# Designing a minibinder against ribonuclease P protein

The binder covers a face of the gammaproteobacterial ribonuclease P protein component made of strands and their adjoining loops, where nonpolar side chains lie among lysines and arginines. The binder is a helical protein of 83 residues.

Target sequence: MLLARQNDLQHPRLGLVIGKKSVKLSVERNRIKRQIRETFRHHQVELAGWDIVIVARKGLADLDNPELARQFAKLWKRLSRSPSKTTVEPGAAKSPHA

Starting binder: MKEYVEFHVEFLIVFTREPQDTPEGKRMTDRFLDELEKAEKEPGATEESVLRRLSRFALAFARASRNPRLQRIYRKYRHLLNQ

A model of the two together, with the target as the first chain:
């Protein structure tokens, strides 16, 4: 699940909600955090002015690193083009094969 | 719906940076995810009904927090409890 709003800052902010209830293994939680943060950093300029929260859902750990990076890079690009002040993107936080 | 999203984004930006560094913060993260799952499993649940119910939990946490940023967030959004 993705929640987003525009902010009055000149930079984006990112919050990650990743707990044992959604991703049981700590190594998997850390792997997912790293991939999301890395792709976010690479898109930071085009995301300027967005506050973003990713809520990790069951099934997100099923994605390998290339797929996580691809899915979140696509998500960041879509968000940066959005005119909406607020949005919810349920597919971003869970497996595409629900 | 938009105001619930604005509240949750503002709340979780602060919550995930400060409370998550403590054992209590980690426990509260799992409780937040439990409340989310409960709200989603209700018959007839929508994105708005889920966020509304989750807002009651998150506002109660913000009200009880010693973090002044969370206290300010509570005061700004407490009217959502009347929705």
């Amino acid at each position: 699940m993705l929640l987003a709003r525009q902010n009055d800052l000149q930079h984006p902010r990112l919050g990650l909600v990743i707990g044992k209830k959604s991703v049981k293994l700590s190594v998997e939680r850390n792997r997912i955090k790293r991939q999301i943060r890395e792709t976010f950093r690479h898109h930071q300029v085009e995301l300027a002015g967005w506050d973003i929260v990713i809520v990790a859902r069951k099934g997100l750990a099923d994605l390998d690193n290339p797929e996580l990076a691809r899915q979140f890079a696509k998500l960041w690009k879509r968000l940066s083009r959005s005119p909406s002040k607020t949005t919810v993107e349920p597919g971003a936080a869970k497996s595409p094969h629900a | 719906m938009k105001e619930y999203v604005e509240f949750h984004v503002e709340f979780l930006i602060v919550f995930t940076r400060e409370p998550q560094d403590t054992p209590e913060g980690k426990r509260m993260t799992d409780r937040f995810l439990d409340e989310l799952e409960k709200a989603e499993k209700e018959p007839g649940a929508t994105e708005e009904s889920v966020l509304r119910r989750l807002s009651r939990f998150a506002l109660a946490f913000a009200r009880a927090s010693r973090n002044p940023r969370l206290q300010r967030i509570y005061r700004k959004y407490r009217h959502l409890l009347n929705q």

Nothing here rests on a binding measurement; every structure and effect is a prediction. Each design is compared with the template, the best design so far. Mutated residues are the binder's, and the residues they touch are the target's unless stated otherwise.

1. What do Ile13Met and Pro68Ala do together? Ile13, in the first helix, rests against Arg13, Leu14 and Val53, while Pro68 has no lasting contact. Predicted affinity rises, and this design becomes the template. Met13 trades Val53 for Asp51, and Ala68 stays off the target. Flexible methionine may fit the strands better, though the alanine could help by steadying the fourth helix.

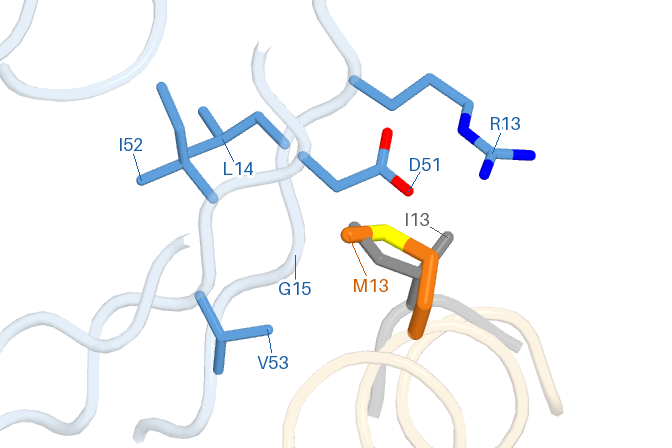
Ile13Met near Arg13, Leu14, Asp51 and Val53, with the old side chain gray, the new one orange and target residues blue. The close-ups each come from a single predicted structure, whose polar contacts are dashed; some don't hold up in repeat predictions, and the text doesn't count them.

2. How does the binder take Val9Thr, Ser65Asn and Leu80Lys? Val9 sits against Leu3, Ala4, Arg5 and Asp51; the other two lie off the interface. The predicted effect is negative. Thr9 loses Leu3, perhaps because a hydroxyl replaces a methyl, but the distant mutations could also be responsible.

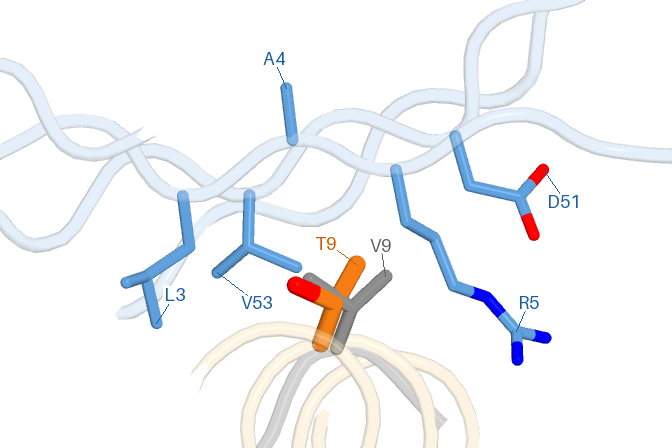
Val9Thr beside Leu3, Ala4, Arg5 and Asp51.

3. What follows from Thr16Leu with Asp34Glu? Thr16 touches Gly15, and Asp34, in the second helix, forms a salt bridge with Lys21. The pair is predicted to be neutral. The leucine extends to the target's Leu16 and Val17, while Glu34 lets go of Lys21, so gain and loss may cancel.

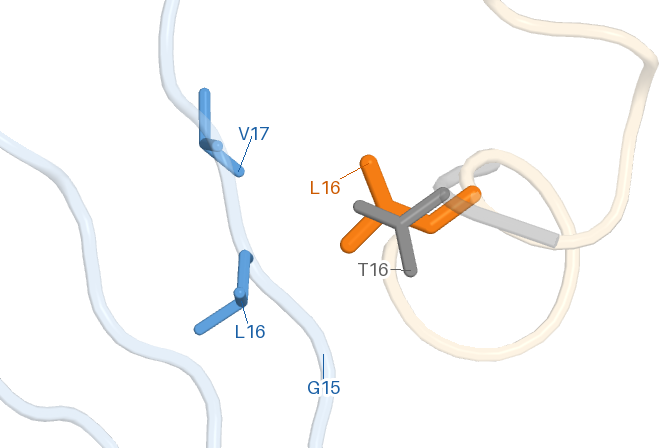
Thr16Leu with the target's Gly15, Leu16 and Val17.

4. What about Leu12Ala and Leu33Glu? Leu12 covers Val17 and Val53, and Leu33 lies against Gly19 and Lys21. Predicted affinity falls sharply, and the binder cannot be placed reliably. Shrinking one leucine and charging the other probably strips away nonpolar packing.

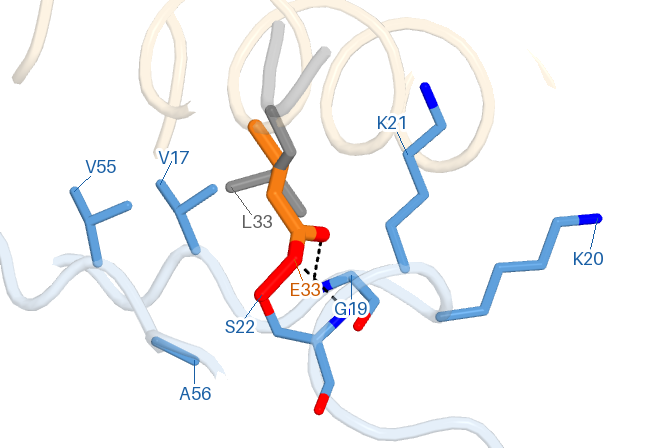
Leu33Glu among Val17, Gly19 and Lys21.

5. How do Val9Ile and Leu36Ile fare? Val9 occupies its site by Leu3 and Arg5, and Leu36 leans on Met1 and Arg57. The design is far less likely to bind, by the model, and no dependable complex emerges. Both side chains remain nonpolar, which suggests that shape matters at one or both sites.

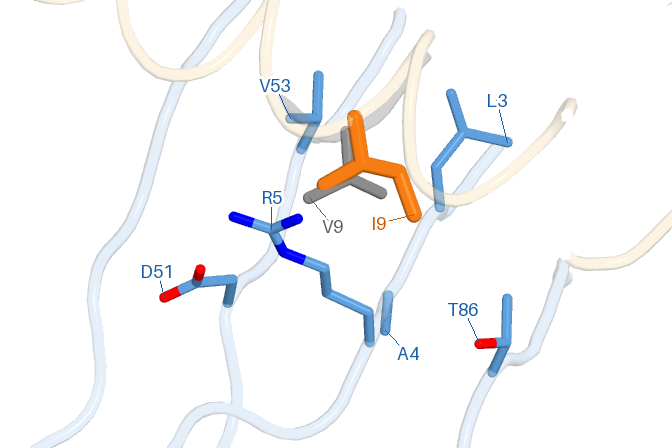
Val9Ile near Leu3, Arg5, Asp51 and Val53.

6. What happens with Lys2Tyr, Glu10Ala and Leu12Gln? Lys2 grazes Thr86, Glu10 pairs with Arg5, and Leu12 covers Val17 and Val53. Predicted affinity holds about level. Tyr2 settles on Thr86, Ala10 gives up the salt bridge, and Gln12 still reaches both valines. The bridge appears dispensable here, unless the tyrosine compensates.

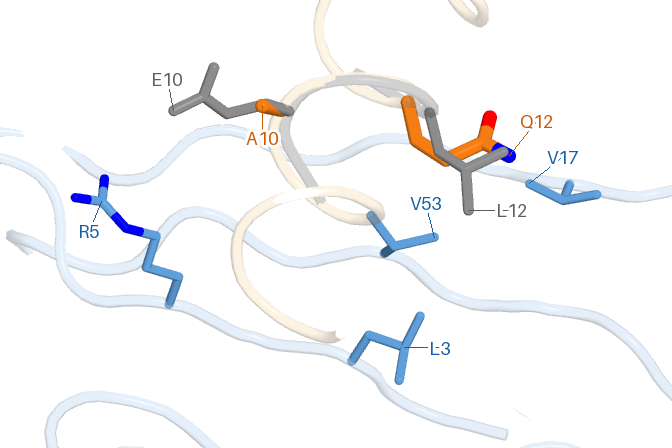
Leu12Gln and Glu10Ala with Arg5, Val17 and Val53.

7. What is the effect of Leu12Tyr plus Leu36Gln? These leucines meet Val17 and Val53, and Met1 and Arg57, respectively. The combination is predicted to be deleterious. Tyr12 keeps both valines, but Gln36 only brushes Met1, Val55 and Arg57. Looser packing at 36 is a plausible cause, although the bulky ring may contribute.

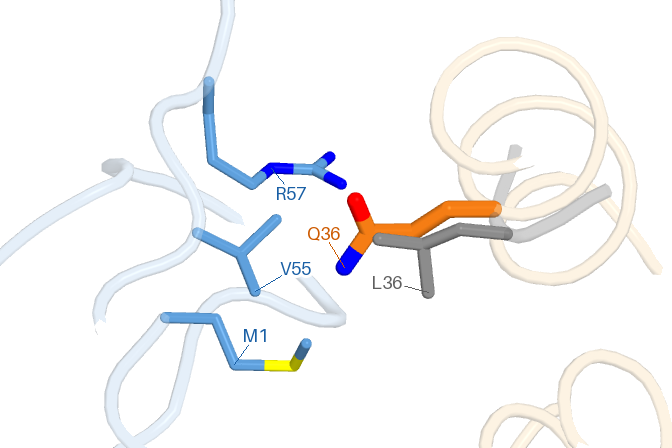
Leu36Gln beside Met1, Val55 and Arg57.

8. How do Glu6Arg, Leu33Phe and Glu40Phe affect the complex? Glu6 touches Thr86, Leu33 meets Gly19 and Lys21, and Glu40 bridges to Arg57. The predicted effect is strongly negative, leaving no trustworthy binding position. Two acids disappear opposite a basic surface, and a ring at 33 may crowd the loop.

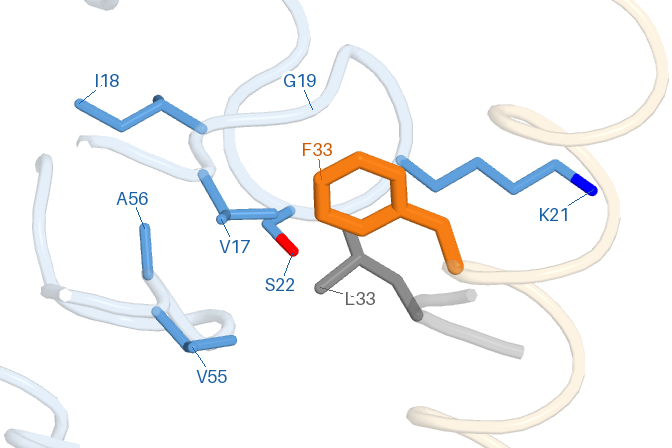
Leu33Phe near Val17, Gly19, Lys21 and Ala56.

9. What comes of Glu10Tyr and Glu37Asp? The glutamates form salt bridges with Arg5 and Lys58, respectively. The design is about as likely to bind as the template, by the model. Tyr10 finds no stable partner, and the shorter Asp37 merely skims Arg57. These bridges may add little, as is common for charge pairs exposed to water.

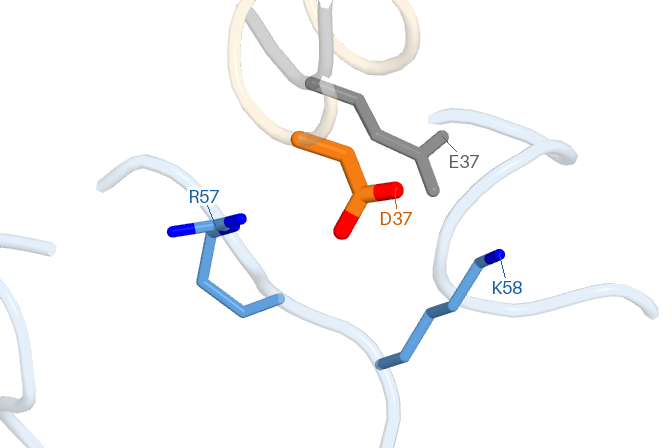
Glu37Asp with Arg57 and Lys58.

10. Where do Val5Ile, His8Arg and Glu37Gln lead? Val5 nestles against Thr86 and Val88, His8 grazes Leu3, and Glu37 pairs with Lys58. Predicted affinity drops steeply, with no reliable placement of the binder. Since losing the Lys58 bridge is tolerated in design 9, extra bulk at 5 or added positive charge seems a likelier cause.

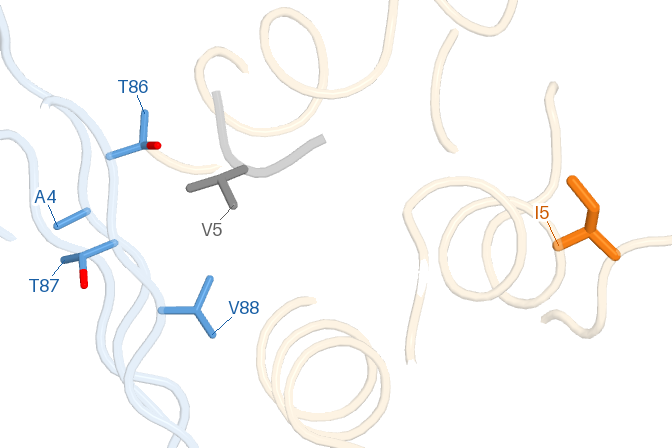
Val5Ile, laid onto the template's pose, beside Thr86 and Val88.

11. What do Glu10Val, Met13Leu and Leu36Ser bring? Glu10 pairs with Arg5, Met13 contacts Arg13, Leu14 and Asp51, and Leu36 rests on Met1 and Arg57. The set is predicted to be highly deleterious. Val10 touches Arg5, Leu13 adds Val53, and Ser36 hydrogen-bonds to Arg57 but leaves Met1. Backbone hydrogen bonds from the binder's Gln20 and Asp30 also vanish. A small polar residue at 36 probably cannot replace leucine's packing.

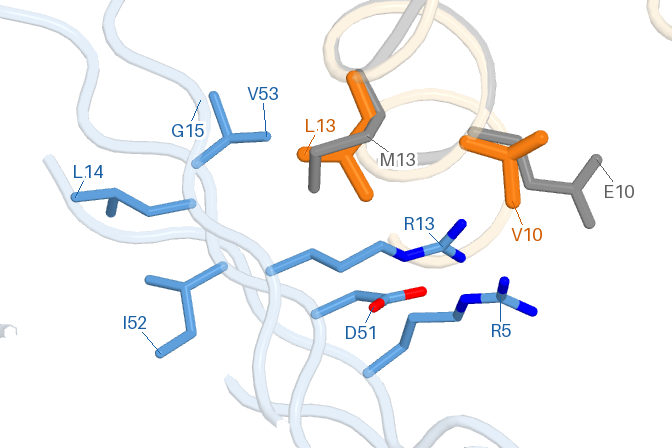
Met13Leu and Glu10Val with Arg5, Arg13, Leu14 and Val53.

12. How does the design respond to Glu10Lys, Leu12Met and Asp30Pro? Glu10 pairs with Arg5, Leu12 covers Val17 and Val53, and Asp30 hydrogen-bonds to the backbone of Lys20 and Lys21. Binding becomes far less likely, by the model. Met12 retains both valines, but Lys10 brings positive charge close to Arg5, and Pro30 loses the hydrogen bonds. Repulsion and a poorly anchored loop could both contribute, and proline may distort the helix.

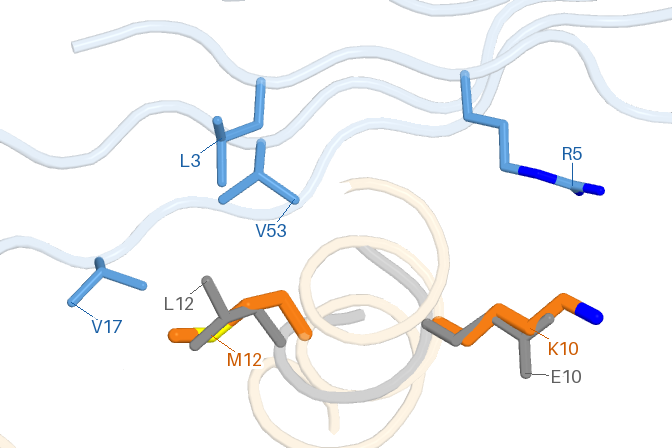
Leu12Met and Glu10Lys near Arg5, Val17 and Val53.

13. What changes with His8Leu, Glu47Leu and Asn67Ser? His8 grazes Leu3, Glu47 in the third helix skims Val88 and Pro90, and Asn67 lies off the interface. The predicted effect is positive, and all three mutations enter the template. Leu47 now packs against Val88 and Pro90, while Leu8 still only grazes Leu3 and Ser67 stays clear. Covering that nonpolar patch is the likeliest benefit, though it is not tested alone.

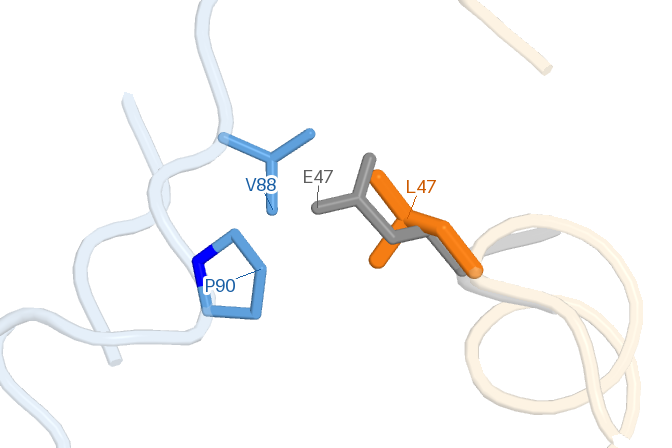
Glu47Leu beside Val88 and Pro90.

14. What happens when Val9Thr accompanies Met13Ile? Val9 touches Leu3, Ala4, Arg5 and Asp51, and Met13 touches Arg13, Leu14 and Asp51. Predicted affinity is essentially unchanged. Thr9 again loses Leu3, while Ile13 adds Val53. Both residues seem acceptable here, which cautions against crediting methionine for design 1 or blaming threonine for design 2.

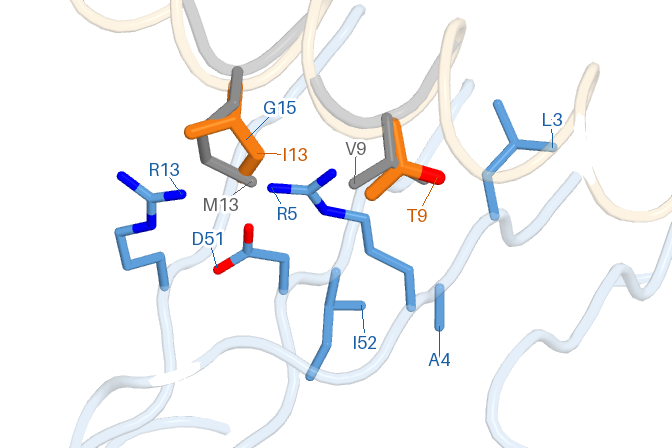
Met13Ile and Val9Thr with Leu3, Arg5, Arg13 and Asp51.

15. What results from Leu33Gln and Glu40His? Leu33 now lies across Val17, Gly19 and Lys21, and Glu40 bridges to Arg57. Predicted affinity falls. Gln33 hydrogen-bonds to Ser22 and the backbone of Val17, Gly19 and Ala56, and His40 hydrogen-bonds to Arg57. These bonds may not repay the cost of burying polar groups and losing the salt bridges to Arg57 and Lys58.

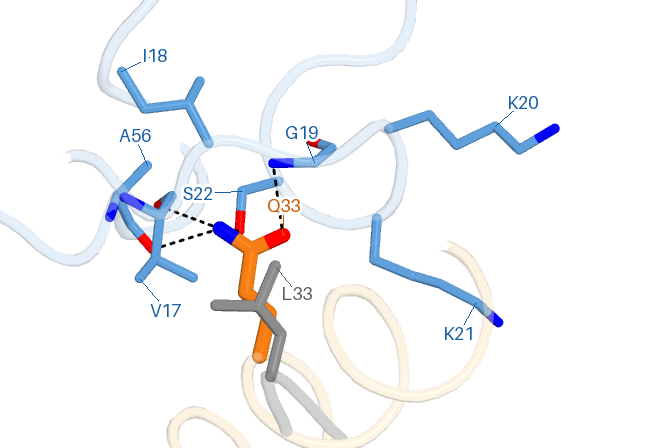
Leu33Gln among Val17, Gly19, Ser22 and Ala56.

16. How does Glu10Tyr fare alongside Thr29Leu? Glu10 pairs with Arg5, and Thr29 lightly touches Val17, Ile18 and Gly19. This design is less likely to bind, by the model. Tyr10 hydrogen-bonds to Arg5, and Leu29 presses on Val17, while the binder's Leu12 loses Val17 and its Gln20 loses a backbone hydrogen bond. Because Tyr10 is tolerated in design 9, the change at 29 is the stronger suspect.

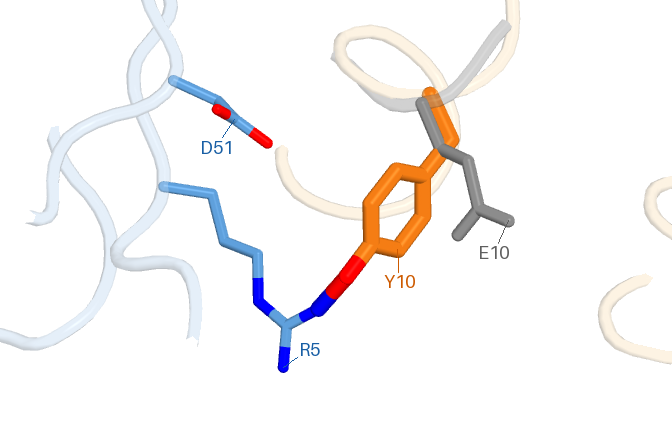
Glu10Tyr near Arg5 and Asp51.

17. What if Glu10Tyr comes with Gln20Lys and Leu51Gln? Glu10 pairs with Arg5, Gln20 hydrogen-bonds from a loop to the backbone of Leu16, and Leu51 brushes Leu3 and Val88. The predicted effect is markedly negative. The tyrosine and lysine hold no lasting contact, Gln51 only grazes Val88, and the binder's Leu47 slips off Pro90. Losing the backbone bond and nonpolar support at 51 may loosen the interface.

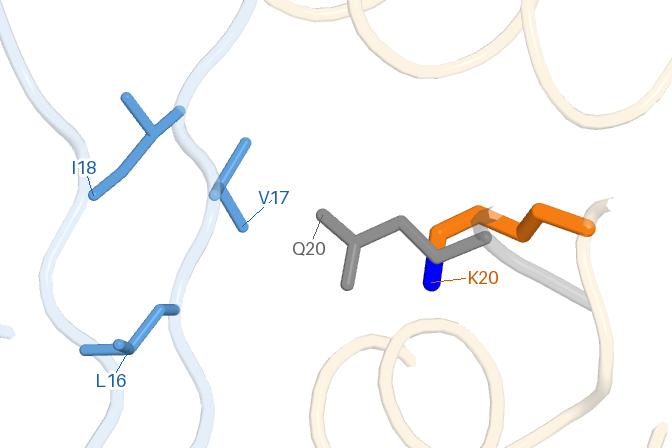
Gln20Lys with the target's Leu16, Val17 and Ile18.

18. What do Leu36Val and Leu51Ile do? Leu36 rests on Met1 and Arg57, and Leu51 brushes Leu3 and Val88. The pair is predicted to be deleterious. Val36 keeps its partners and Ile51 packs against Val88, but the binder's Leu12 loses Val17 and its Leu47 loses Pro90. Branching next to the backbone suits helices less well and may shift their packing.

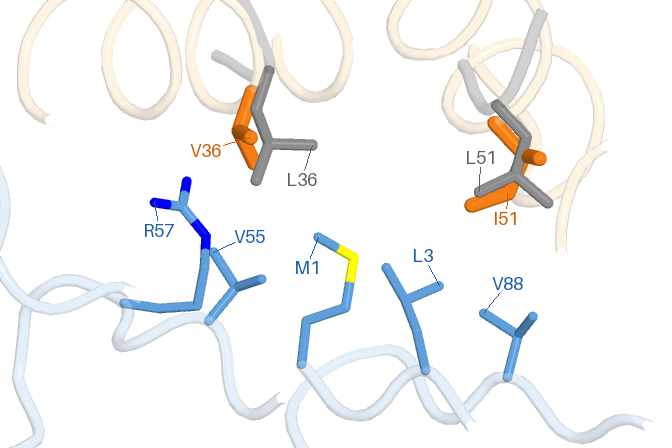
Leu36Val and Leu51Ile near Met1, Leu3, Arg57 and Val88.

19. How do Val5Phe and Thr29Val turn out? Val5 sits against Thr86 and Val88, and Thr29 skims Val17, Ile18 and Gly19. Predicted affinity falls a long way. Phe5 spreads to Leu3, Ala4 and Thr87, while Val29 touches as lightly as before. The binder's Glu6, Gln20 and Leu47 lose contacts, suggesting that the ring wedges the partners apart.

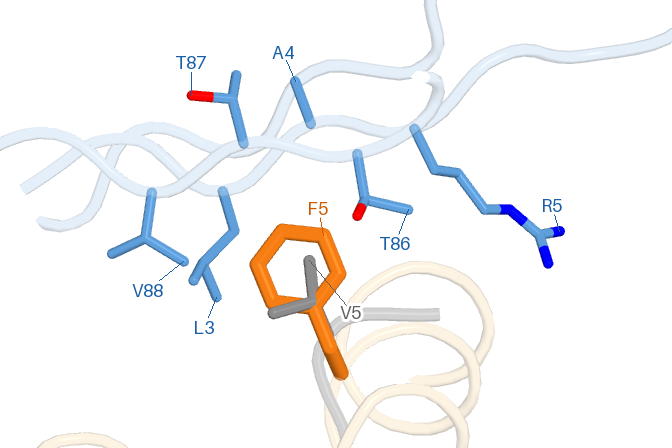
Val5Phe among Leu3, Ala4, Thr86, Thr87 and Val88.

The best design overall is design 13, which carries His8Leu, Ile13Met, Glu47Leu, Asn67Ser and Pro68Ala. It is far more likely to bind than the starting binder, by the model, and its interface is predicted with confidence.

Final binder: MKEYVEFLVEFLMVFTREPQDTPEGKRMTDRFLDELEKAEKEPGATLESVLRRLSRFALAFARASRSARLQRIYRKYRHLLNQ

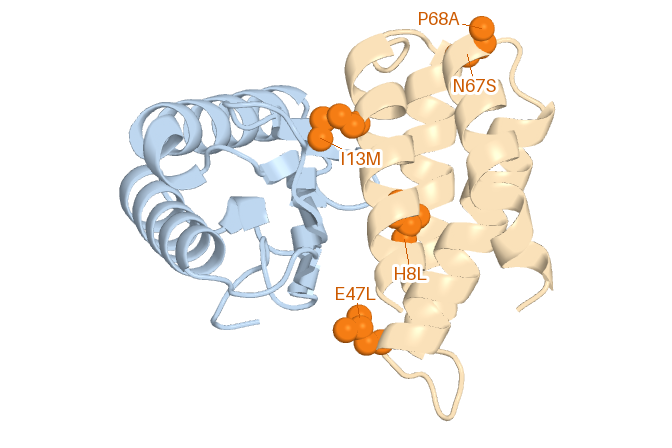
The final complex, with the target pale blue, the binder pale orange and side chains that differ from the start as orange spheres.

What does this target want from a binder? With the caveat that no mutation is tested alone, the predictions favor closely fitted nonpolar side chains: valine at binder position 5, valine or threonine at 9, methionine or isoleucine at 13, and leucine at 33, 36 and 47. Position 12 covers the target's Val17 and Val53 with leucine, and glutamine can serve too. The predictions also favor keeping the binder's Gln20 and Asp30, which hydrogen-bond to the target's backbone, and its Glu40 opposite Arg57. The salt bridges from binder positions 10, 34 and 37 appear more expendable. They argue against larger residues at 5, polar or aromatic residues at 33, polar or beta-branched residues at 36, and new positive charges facing the target's arginines and lysines.